Q: The target is a GyrI-like small molecule binding domain-containing protein from Chloroflexota.

Target sequence: MSQELPKEAMEVTYTTAEEMPQEIKNLIYEQWLPHALRGLLEGVRELPREYRDKVLKKMSRGCGVLGTPVVGVTPGMGLEAYKLHACDLQPPLGPRDIEQFGDVIQVDYHHPLDKDGKPVCHCPFVILGLIEPFPELCQCAANLGAEYIEVATGKPCHKVEVMASPHTTGDPYIRYLVYLKPPVSSNTRDE

Starting nanobody, numbered sequentially along the chain: QVQLVESGGGSVQAGGSLRLSCAASGRTFDIILMAWFRQAPGKERENVAVINKSGDRTYYAESVKGRFTISRDNAKNTVYLQMNSLKPEDTAVYYCAAFVIERRGNFIIGAYDYWGQGTQVTVSS

Computed backbone of the complex, before any changes:
């Protein structure tokens, strides 16, 4: 970080956000948080898979706070109303084809395409340049998509498995399975 | 905001028919879907039927397929549920719902649901 704090900010004692000078808040949001978040995300990527998946699941719950109104899902909407809405989502979002097989819901999320027709990772962390895209972000995206289903149905999703993605299988979409009940013989821990 | 008023509920013998109506008023332009739900005593509320704005896409719960028909009259901002061949297990409070999307340009910035107060349907054996 090549920017120095203003002298006025260095002379002010603050213990709350309300006391913090605006210049310091700007440096925190524009400089400190992006760098700290980049380091954290790189650390998450380096974790063994089981711990990485747990962290990504927690992160997706935080992302869901904004994501659910942005995707247009409401509490109690129901899966079928959400399905009819989701298949027509337009850029900058991608449409979702949703199909239920008993207690398992399959979702095909179709990425927005760039000018060359290639799928674009629209994770805000990637768009903001905080981290390069990596295959495990497809699991994070799937976890977030399962939260939309939890909102629509009012029922918890017990497990989310990525079956296909541009980064892992070369398919033109992310396909994931959302389990509404614990799978029999599953080794997945409940959270 | 949207207000929904259901009508047409009542008591009927098994094999009979009823037609439910739900009139929408207020800011109805942004409604993208309308639906009927029902809740029987001791059971969770369940989706019965859904219809989109143009009326060309619908959904029906498996338990009502072939017996119930959802339709809408956009000039009246009203959705209907024609219920034929009624069974005692159709006994429930029926709720009309409307789903609204708020946009800024192409971006969705909010999603809202609105519900009627419900109308009782009772099917005696």

All structures and binding outcomes here are predicted from modeled complexes, not measured.

Is the nanobody change Leu33Ile/Asn52Asp/Ile101Val predicted to be beneficial, detrimental or neutral?

A: Beneficial, so this becomes the parent sequence. In CDR1, Ile33 keeps leucine's contact with target Ala81 and adds Leu84, suggesting that its branched shape suits this hydrophobic helix face. Asp52 in CDR2 newly grazes target Leu84, while the shorter Val101 in CDR3 only brushes His85 and Gly72. No substitution can take sole credit.

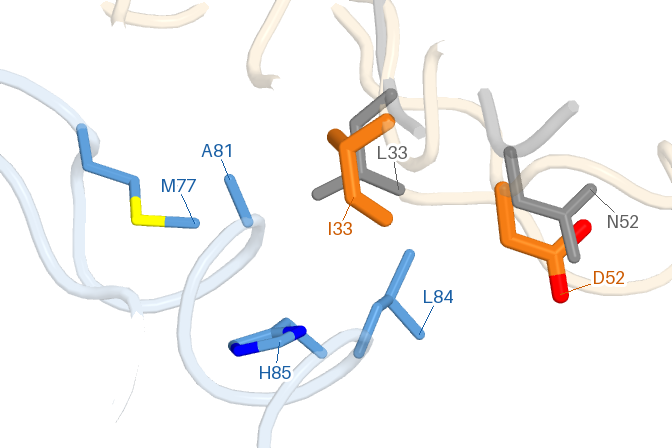
Leu33Ile and Asn52Asp near target Met77, Ala81, Leu84 and His85, with old side chains gray, new ones orange and target residues blue. In every panel, a dashed line is a polar contact in that particular model; only those that persist from model to model count as bonds in the text.

Q: Does Asp52Ser/Gly110Pro improve or worsen predicted binding?

A: It worsens it greatly, leaving no reliable binding pose. Asp52 and Gly110 only skim target Leu84 and Pro69, respectively, so lost contacts explain little. Replacing flexible glycine with rigid proline may distort CDR3.

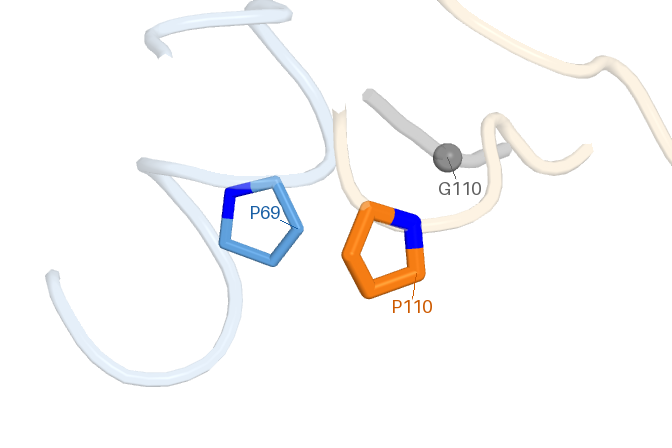
Gly110Pro beside target Pro69.

Q: Is predicted binding increased, decreased or unchanged by Asp52Glu/Val101Pro/Tyr112Ser/Asp113Asn?

A: Sharply decreased, with no convincing complex. Of the replaced residues, only Asp113 rests firmly on the target, at loop residue Thr74. Proline at 101 could bend CDR3 unfavorably, but any of the four might contribute.

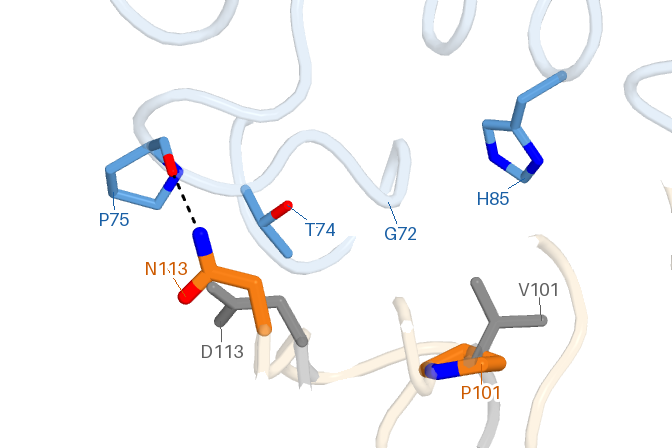
Asp113Asn and Val101Pro near target Gly72, Thr74, Pro75 and His85.

Q: Which label fits the prediction for Thr58Ile/Phe107Tyr: beneficial, detrimental or neutral?

A: Neutral, and the parent sequence stays. Position 58 in CDR2 has no consistent target contact with either residue. In CDR3, Tyr107 lies against target Pro92 as phenylalanine does, both offering a flat aromatic face to the proline ring.

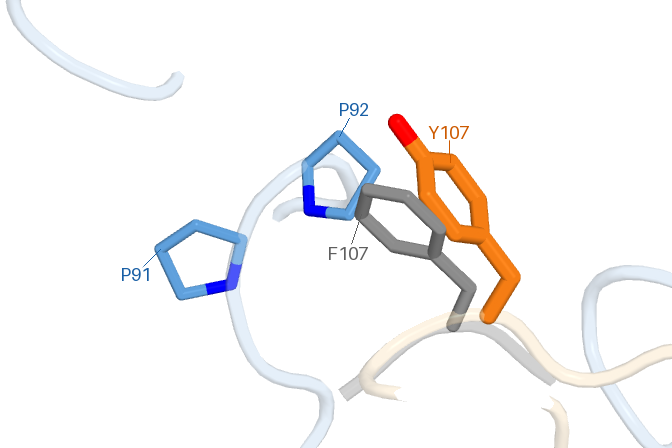
Phe107Tyr beside target Pro91 and Pro92.

Q: Is Phe107Tyr/Tyr112Asn expected to improve or worsen binding to the target?

A: Neither; the prediction looks neutral, so the pair is not kept. Tyr107 again covers target Pro92. Asn112 brushes target Thr74 as lightly as tyrosine does, suggesting that a large ring is unnecessary there.

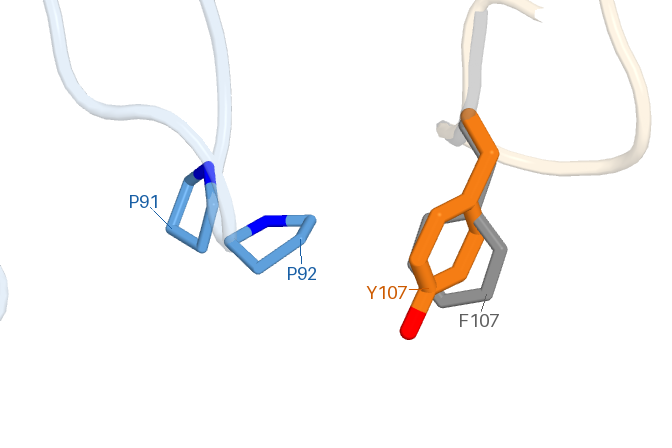
Phe107Tyr next to target Pro91 and Pro92.

Q: How would you classify the expected effect of Tyr59Phe/Phe99Tyr/Ala111Ile on binding?

A: Greatly decreased, with no dependable pose. In the parent sequence, Tyr59 lies against target Glu80, Phe99 against Met77 and Ala81, and Ala111 against Gly72. A hydroxyl at 99 may suit its nonpolar surroundings poorly, and isoleucine may crowd the target backbone where alanine fits.

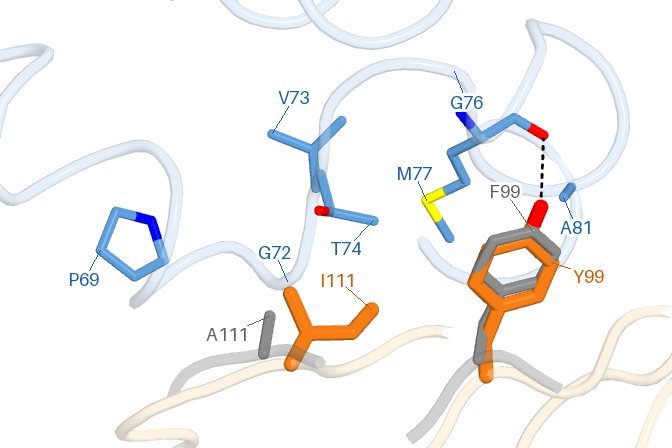
Ala111Ile and Phe99Tyr near target Pro69, Gly72, Met77 and Ala81.

Q: Is Phe107Tyr/Asp113Gly predicted to be beneficial, detrimental or neutral?

A: Strongly detrimental; the nanobody has no well-defined placement. Tyr107 is tolerated in earlier rounds, so suspicion falls on Gly113, which removes the side chain resting on target Thr74 and may loosen CDR3 in this sequence.

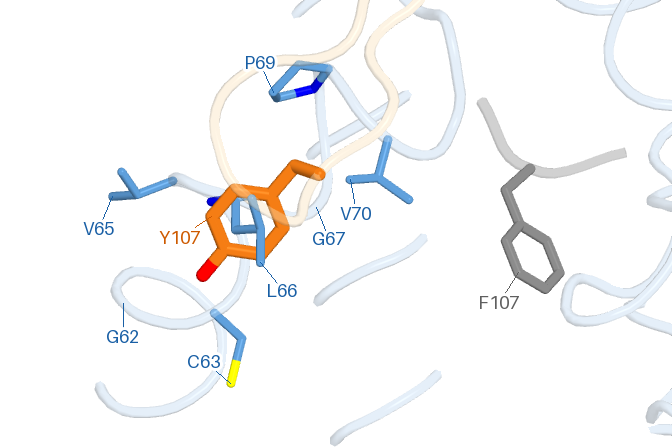
Phe107Tyr, overlaid on the earlier design's pose, near target Leu66, Gly67, Pro69 and Val70.

Q: Does Tyr59His/Phe99Glu/Asp113Thr improve or worsen modeled binding?

A: It worsens it severely, and no credible complex emerges. Glu99 would put a charge where phenylalanine meets nonpolar target Met77 and Ala81, a plausible cause. The residues contacting target Glu80 and Thr74 also change, so the blame is uncertain.

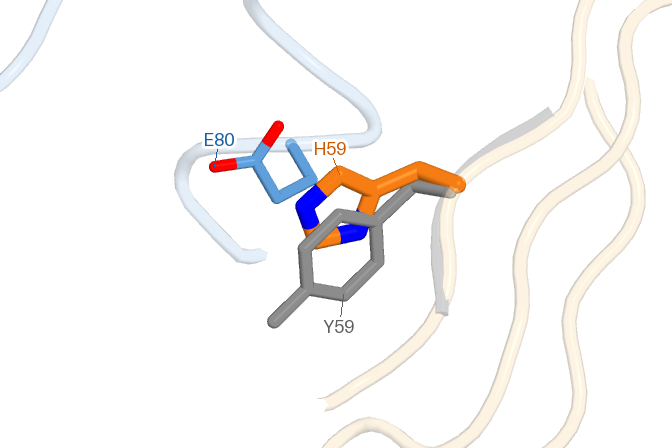
Tyr59His, overlaid on the earlier design's pose, beside target Glu80.

Q: With Ala111His/Asp113Asn, is predicted binding increased, decreased or unchanged?

A: Much decreased, without a trustworthy pose. Like isoleucine, histidine may be too bulky for Ala111's place against target Gly72. Asn113 also removes a charge beside target Thr74, and neither effect is isolated.

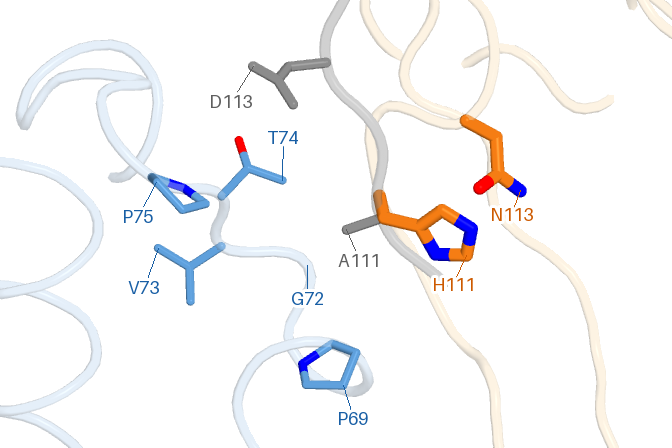
Ala111His and Asp113Asn near target Pro69, Gly72 and Thr74.

Q: What is the predicted label for Thr58Ile/Phe107Tyr/Tyr112Asn/Asp113Gly?

A: Beneficial, and all four enter the parent sequence. The contacts do not explain the gain: Ile58 has no stable target contact, Tyr107 keeps Pro92, Asn112 still skims Thr74, and Gly113 touches Thr74 less than aspartate does. Since Phe107Tyr/Asp113Gly alone fares so badly, glycine's effect appears to depend on Ile58, Asn112 or both.

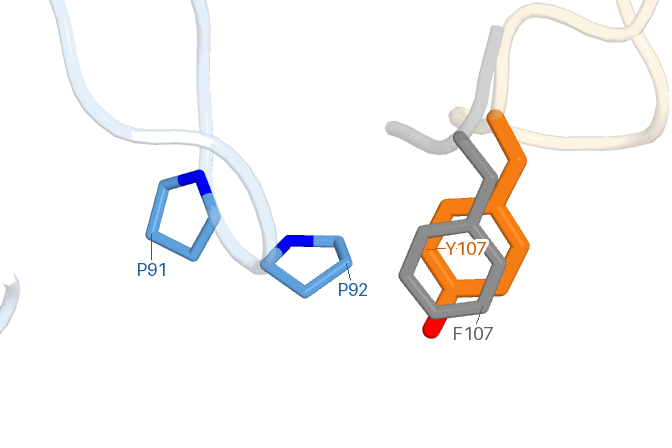
Phe107Tyr alongside target Pro91 and Pro92.

Q: Is Ile33Arg/Val50Thr/Arg57Leu/Tyr59Phe expected to help or hurt binding?

A: To hurt it badly, with no reliable pose. In the parent sequence, Ile33 contacts target Ala81 and His85, and Val50 in CDR2 contacts Ala81 and Leu84. Charged or polar replacements probably suit this patch poorly. Leucine also cannot reproduce Arg57's salt bridge to target Asp88 or its hydrogen bond to the Leu84 backbone.

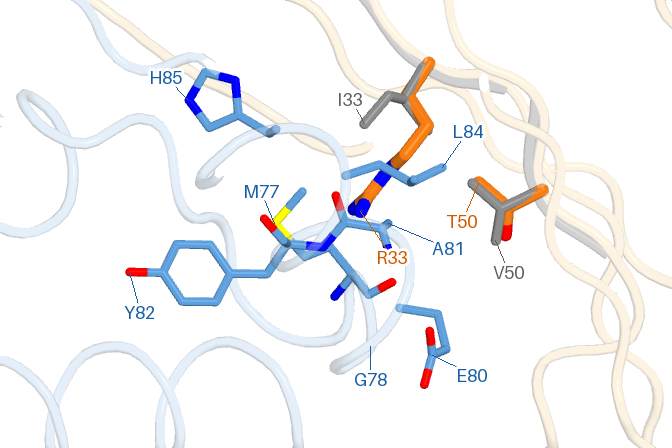
Ile33Arg and Val50Thr, overlaid on the earlier design's pose, near target Glu80, Ala81, Leu84 and His85.

Q: Does Ile33Ser/Val50Pro/Arg57Phe/Tyr107Ile leave predicted binding increased, decreased or unchanged?

A: Heavily decreased, with no convincing arrangement. Serine offers target Ala81 less hydrophobic surface, proline may disturb the nanobody's strand at 50, and phenylalanine cannot pair with target Asp88. Ile107 also removes the ring over target Pro92. Their shares cannot be separated.

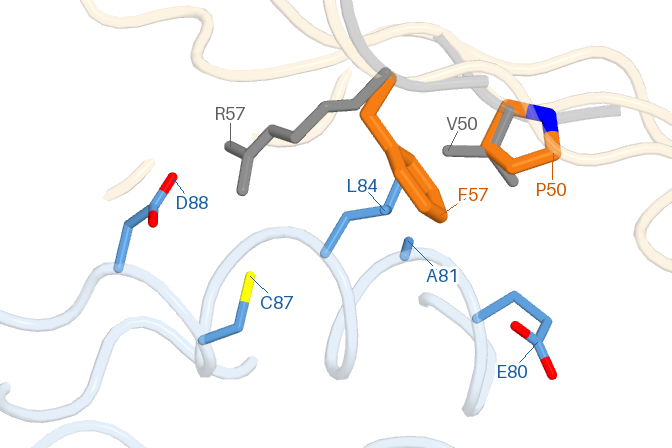
Arg57Phe and Val50Pro, overlaid on the earlier design's pose, near target Ala81, Leu84 and Asp88.

Q: Is Ile32Thr/Ile33Phe/Tyr107Ile/Ala111Gly beneficial, detrimental or neutral in the prediction?

A: Very detrimental; the pose becomes uncertain. Thr32 shortens the CDR1 side chain against target His85, and Phe33 may overfill the space by Ala81. The ring on target Pro92 goes again, as does Ala111's methyl group against Pro69 and Gly72.

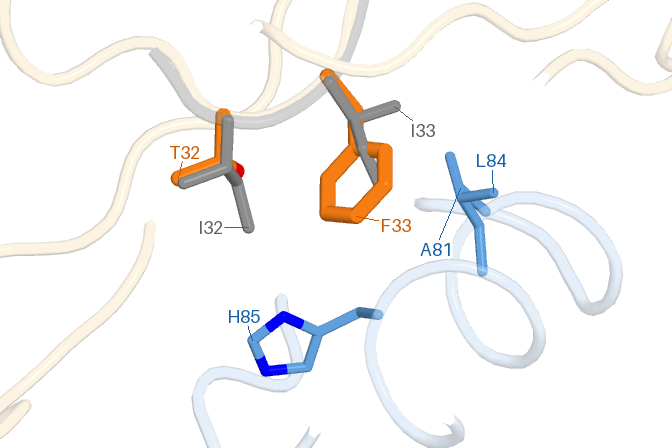
Ile33Phe and Ile32Thr near target Ala81, Leu84 and His85.

Q: Does Ile32Leu/Tyr59Trp/Val101Ile improve or worsen predicted binding?

A: Neither, so the parent sequence stands. Leu32 preserves the contact with target His85, and Ile101 meets that histidine more fully than valine. Trp59 stays against target Glu80 and adds a hydrogen bond to it. These conservative substitutions seem to fit, but the extra contacts bring no clear net gain.

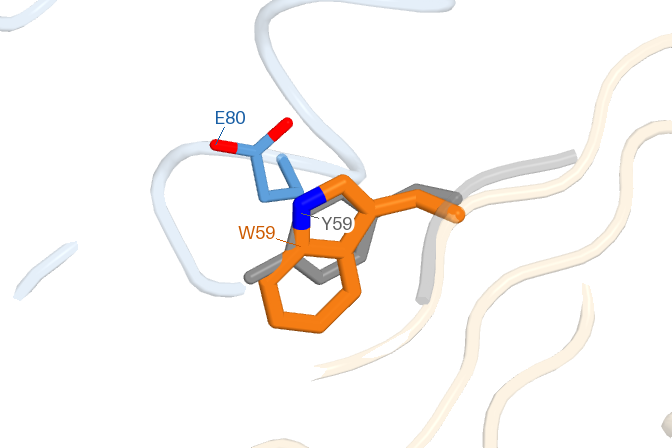
Tyr59Trp beside target Glu80.

Q: How does predicted binding respond to Ile33Ser/Phe99Trp/Val101His?

A: It decreases steeply, leaving no dependable complex. Ile33 and Phe99 both contact target Ala81, so shrinking one and enlarging the other may spoil a close fit. His101 also adds a polar ring where valine just reaches target Gly72 and His85.

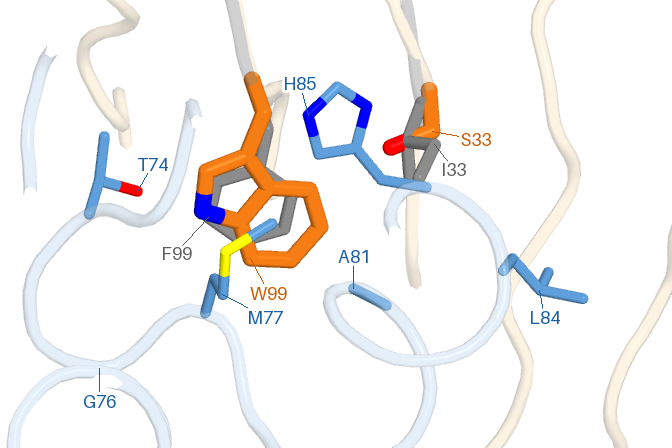
Phe99Trp and Ile33Ser, overlaid on the earlier design's pose, near target Met77, Ala81 and His85.

Q: Would you label Gly110His/Asn112Pro beneficial, detrimental or neutral?

A: Strongly detrimental in the prediction, with no credible pose. Gly110 and Asn112 only graze target Pro69 and Thr74, respectively. Both substitutions restrict the backbone, so a changed CDR3 shape seems likelier than a loss of direct contacts.

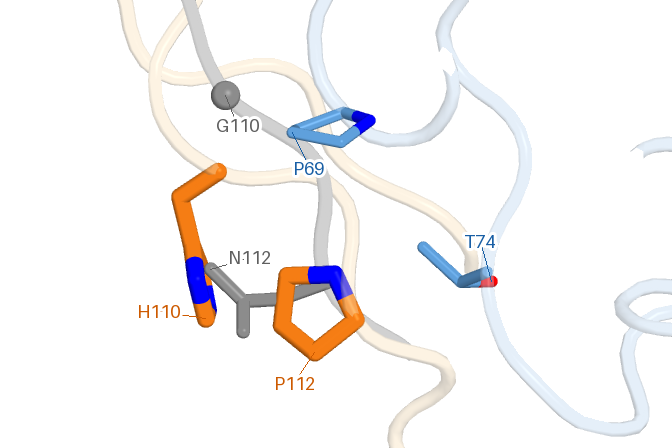
Gly110His and Asn112Pro, overlaid on the earlier design's pose, near target Pro69 and Thr74.

Q: Is Tyr107Asn/Ile108Trp predicted to strengthen or weaken binding?

A: To weaken it greatly, and the nanobody cannot be placed reliably. Asparagine lacks the aromatic face that covers target Pro92, while tryptophan may be too large for Ile108's hydrophobic contact with target Val70.

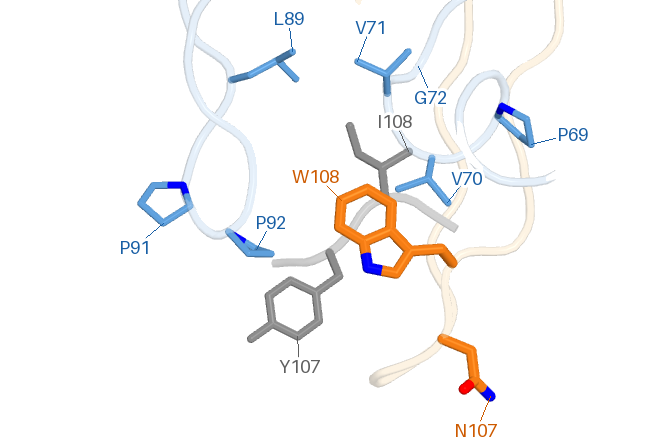
Ile108Trp and Tyr107Asn, overlaid on the earlier design's pose, near target Val70, Pro91 and Pro92.

Q: Classify predicted binding with Ile32Arg/Asp52Asn: increased, decreased or unchanged?

A: Increased, and both are kept. Ile32 simply rests on target His85. Arg32 retains that contact, hydrogen bonds to the histidine's side chain and backbone, and forms a salt bridge with target Asp88. Position 52, which has no consistent contact in the parent sequence, returns to asparagine and brushes target Leu84 and Asp88, removing a negative charge near the latter. Meanwhile, nanobody Arg57 gives up its bonds to Asp88 and the Leu84 backbone and settles against Cys87. Arginine's new bonds at 32 plausibly help, though the two substitutions are not separated.

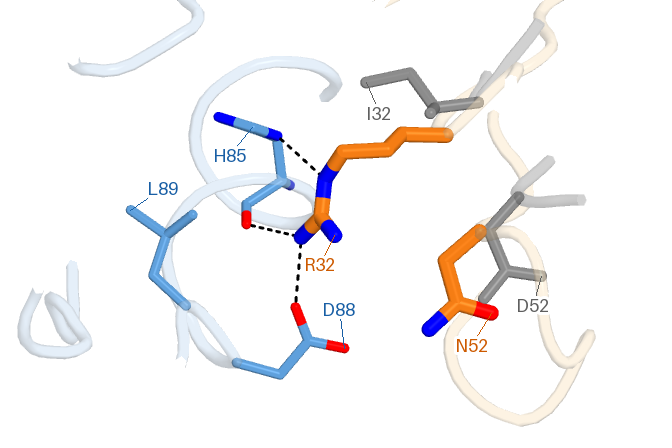
Ile32Arg and Asp52Asn near target His85, Asp88 and Leu89.

Q: Which design is best overall?

A: This last one, which carries Ile32Arg/Leu33Ile/Thr58Ile/Ile101Val/Phe107Tyr/Tyr112Asn/Asp113Gly relative to the start. Its predicted binding is far better than the starting nanobody's, with moderate confidence in the interface.

Final sequence: QVQLVESGGGSVQAGGSLRLSCAASGRTFDIRIMAWFRQAPGKERENVAVINKSGDRIYYAESVKGRFTISRDNAKNTVYLQMNSLKPEDTAVYYCAAFVVERRGNYIIGANGYWGQGTQVTVSS

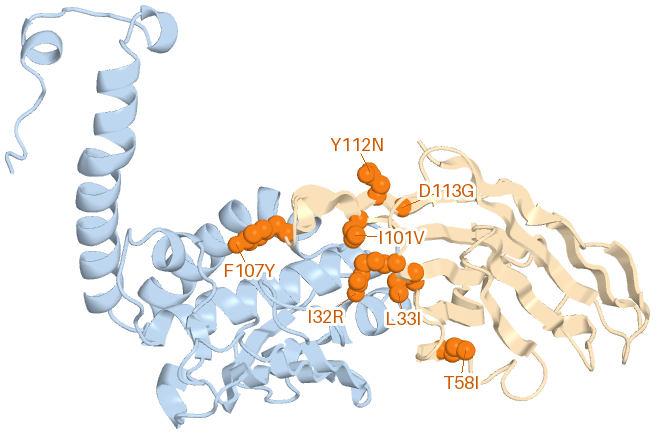
The final complex, with the target pale blue, the nanobody pale orange and side chains that differ from the start as orange spheres.

Q: What does this target want from a binder?

A: The predictions favor hydrophobic packing on the target helix bearing Ala81 and Leu84, supplied by nanobody Ile33 and Val50, with Phe99 spanning Ala81 and nearby Met77. Around that patch, they favor Arg32 bonding to target His85 and Asp88, Arg57 along Leu84 and Cys87, and tyrosine or tryptophan at 59 against Glu80. Elsewhere in CDR3, they favor an aromatic residue at 107 on target Pro92, Ile108 on Val70, small Ala111 against Gly72 and glycine at 110. Gly113 is favored only alongside Ile58 and Asn112.

They disfavor variants with polar residues at 33, 50 or 99, extra bulk at 33, 99, 108 or 111, no ring at 107, or new prolines in CDR3. Because every round combines substitutions, these preferences describe patterns across variants, and each residue's own contribution remains uncertain.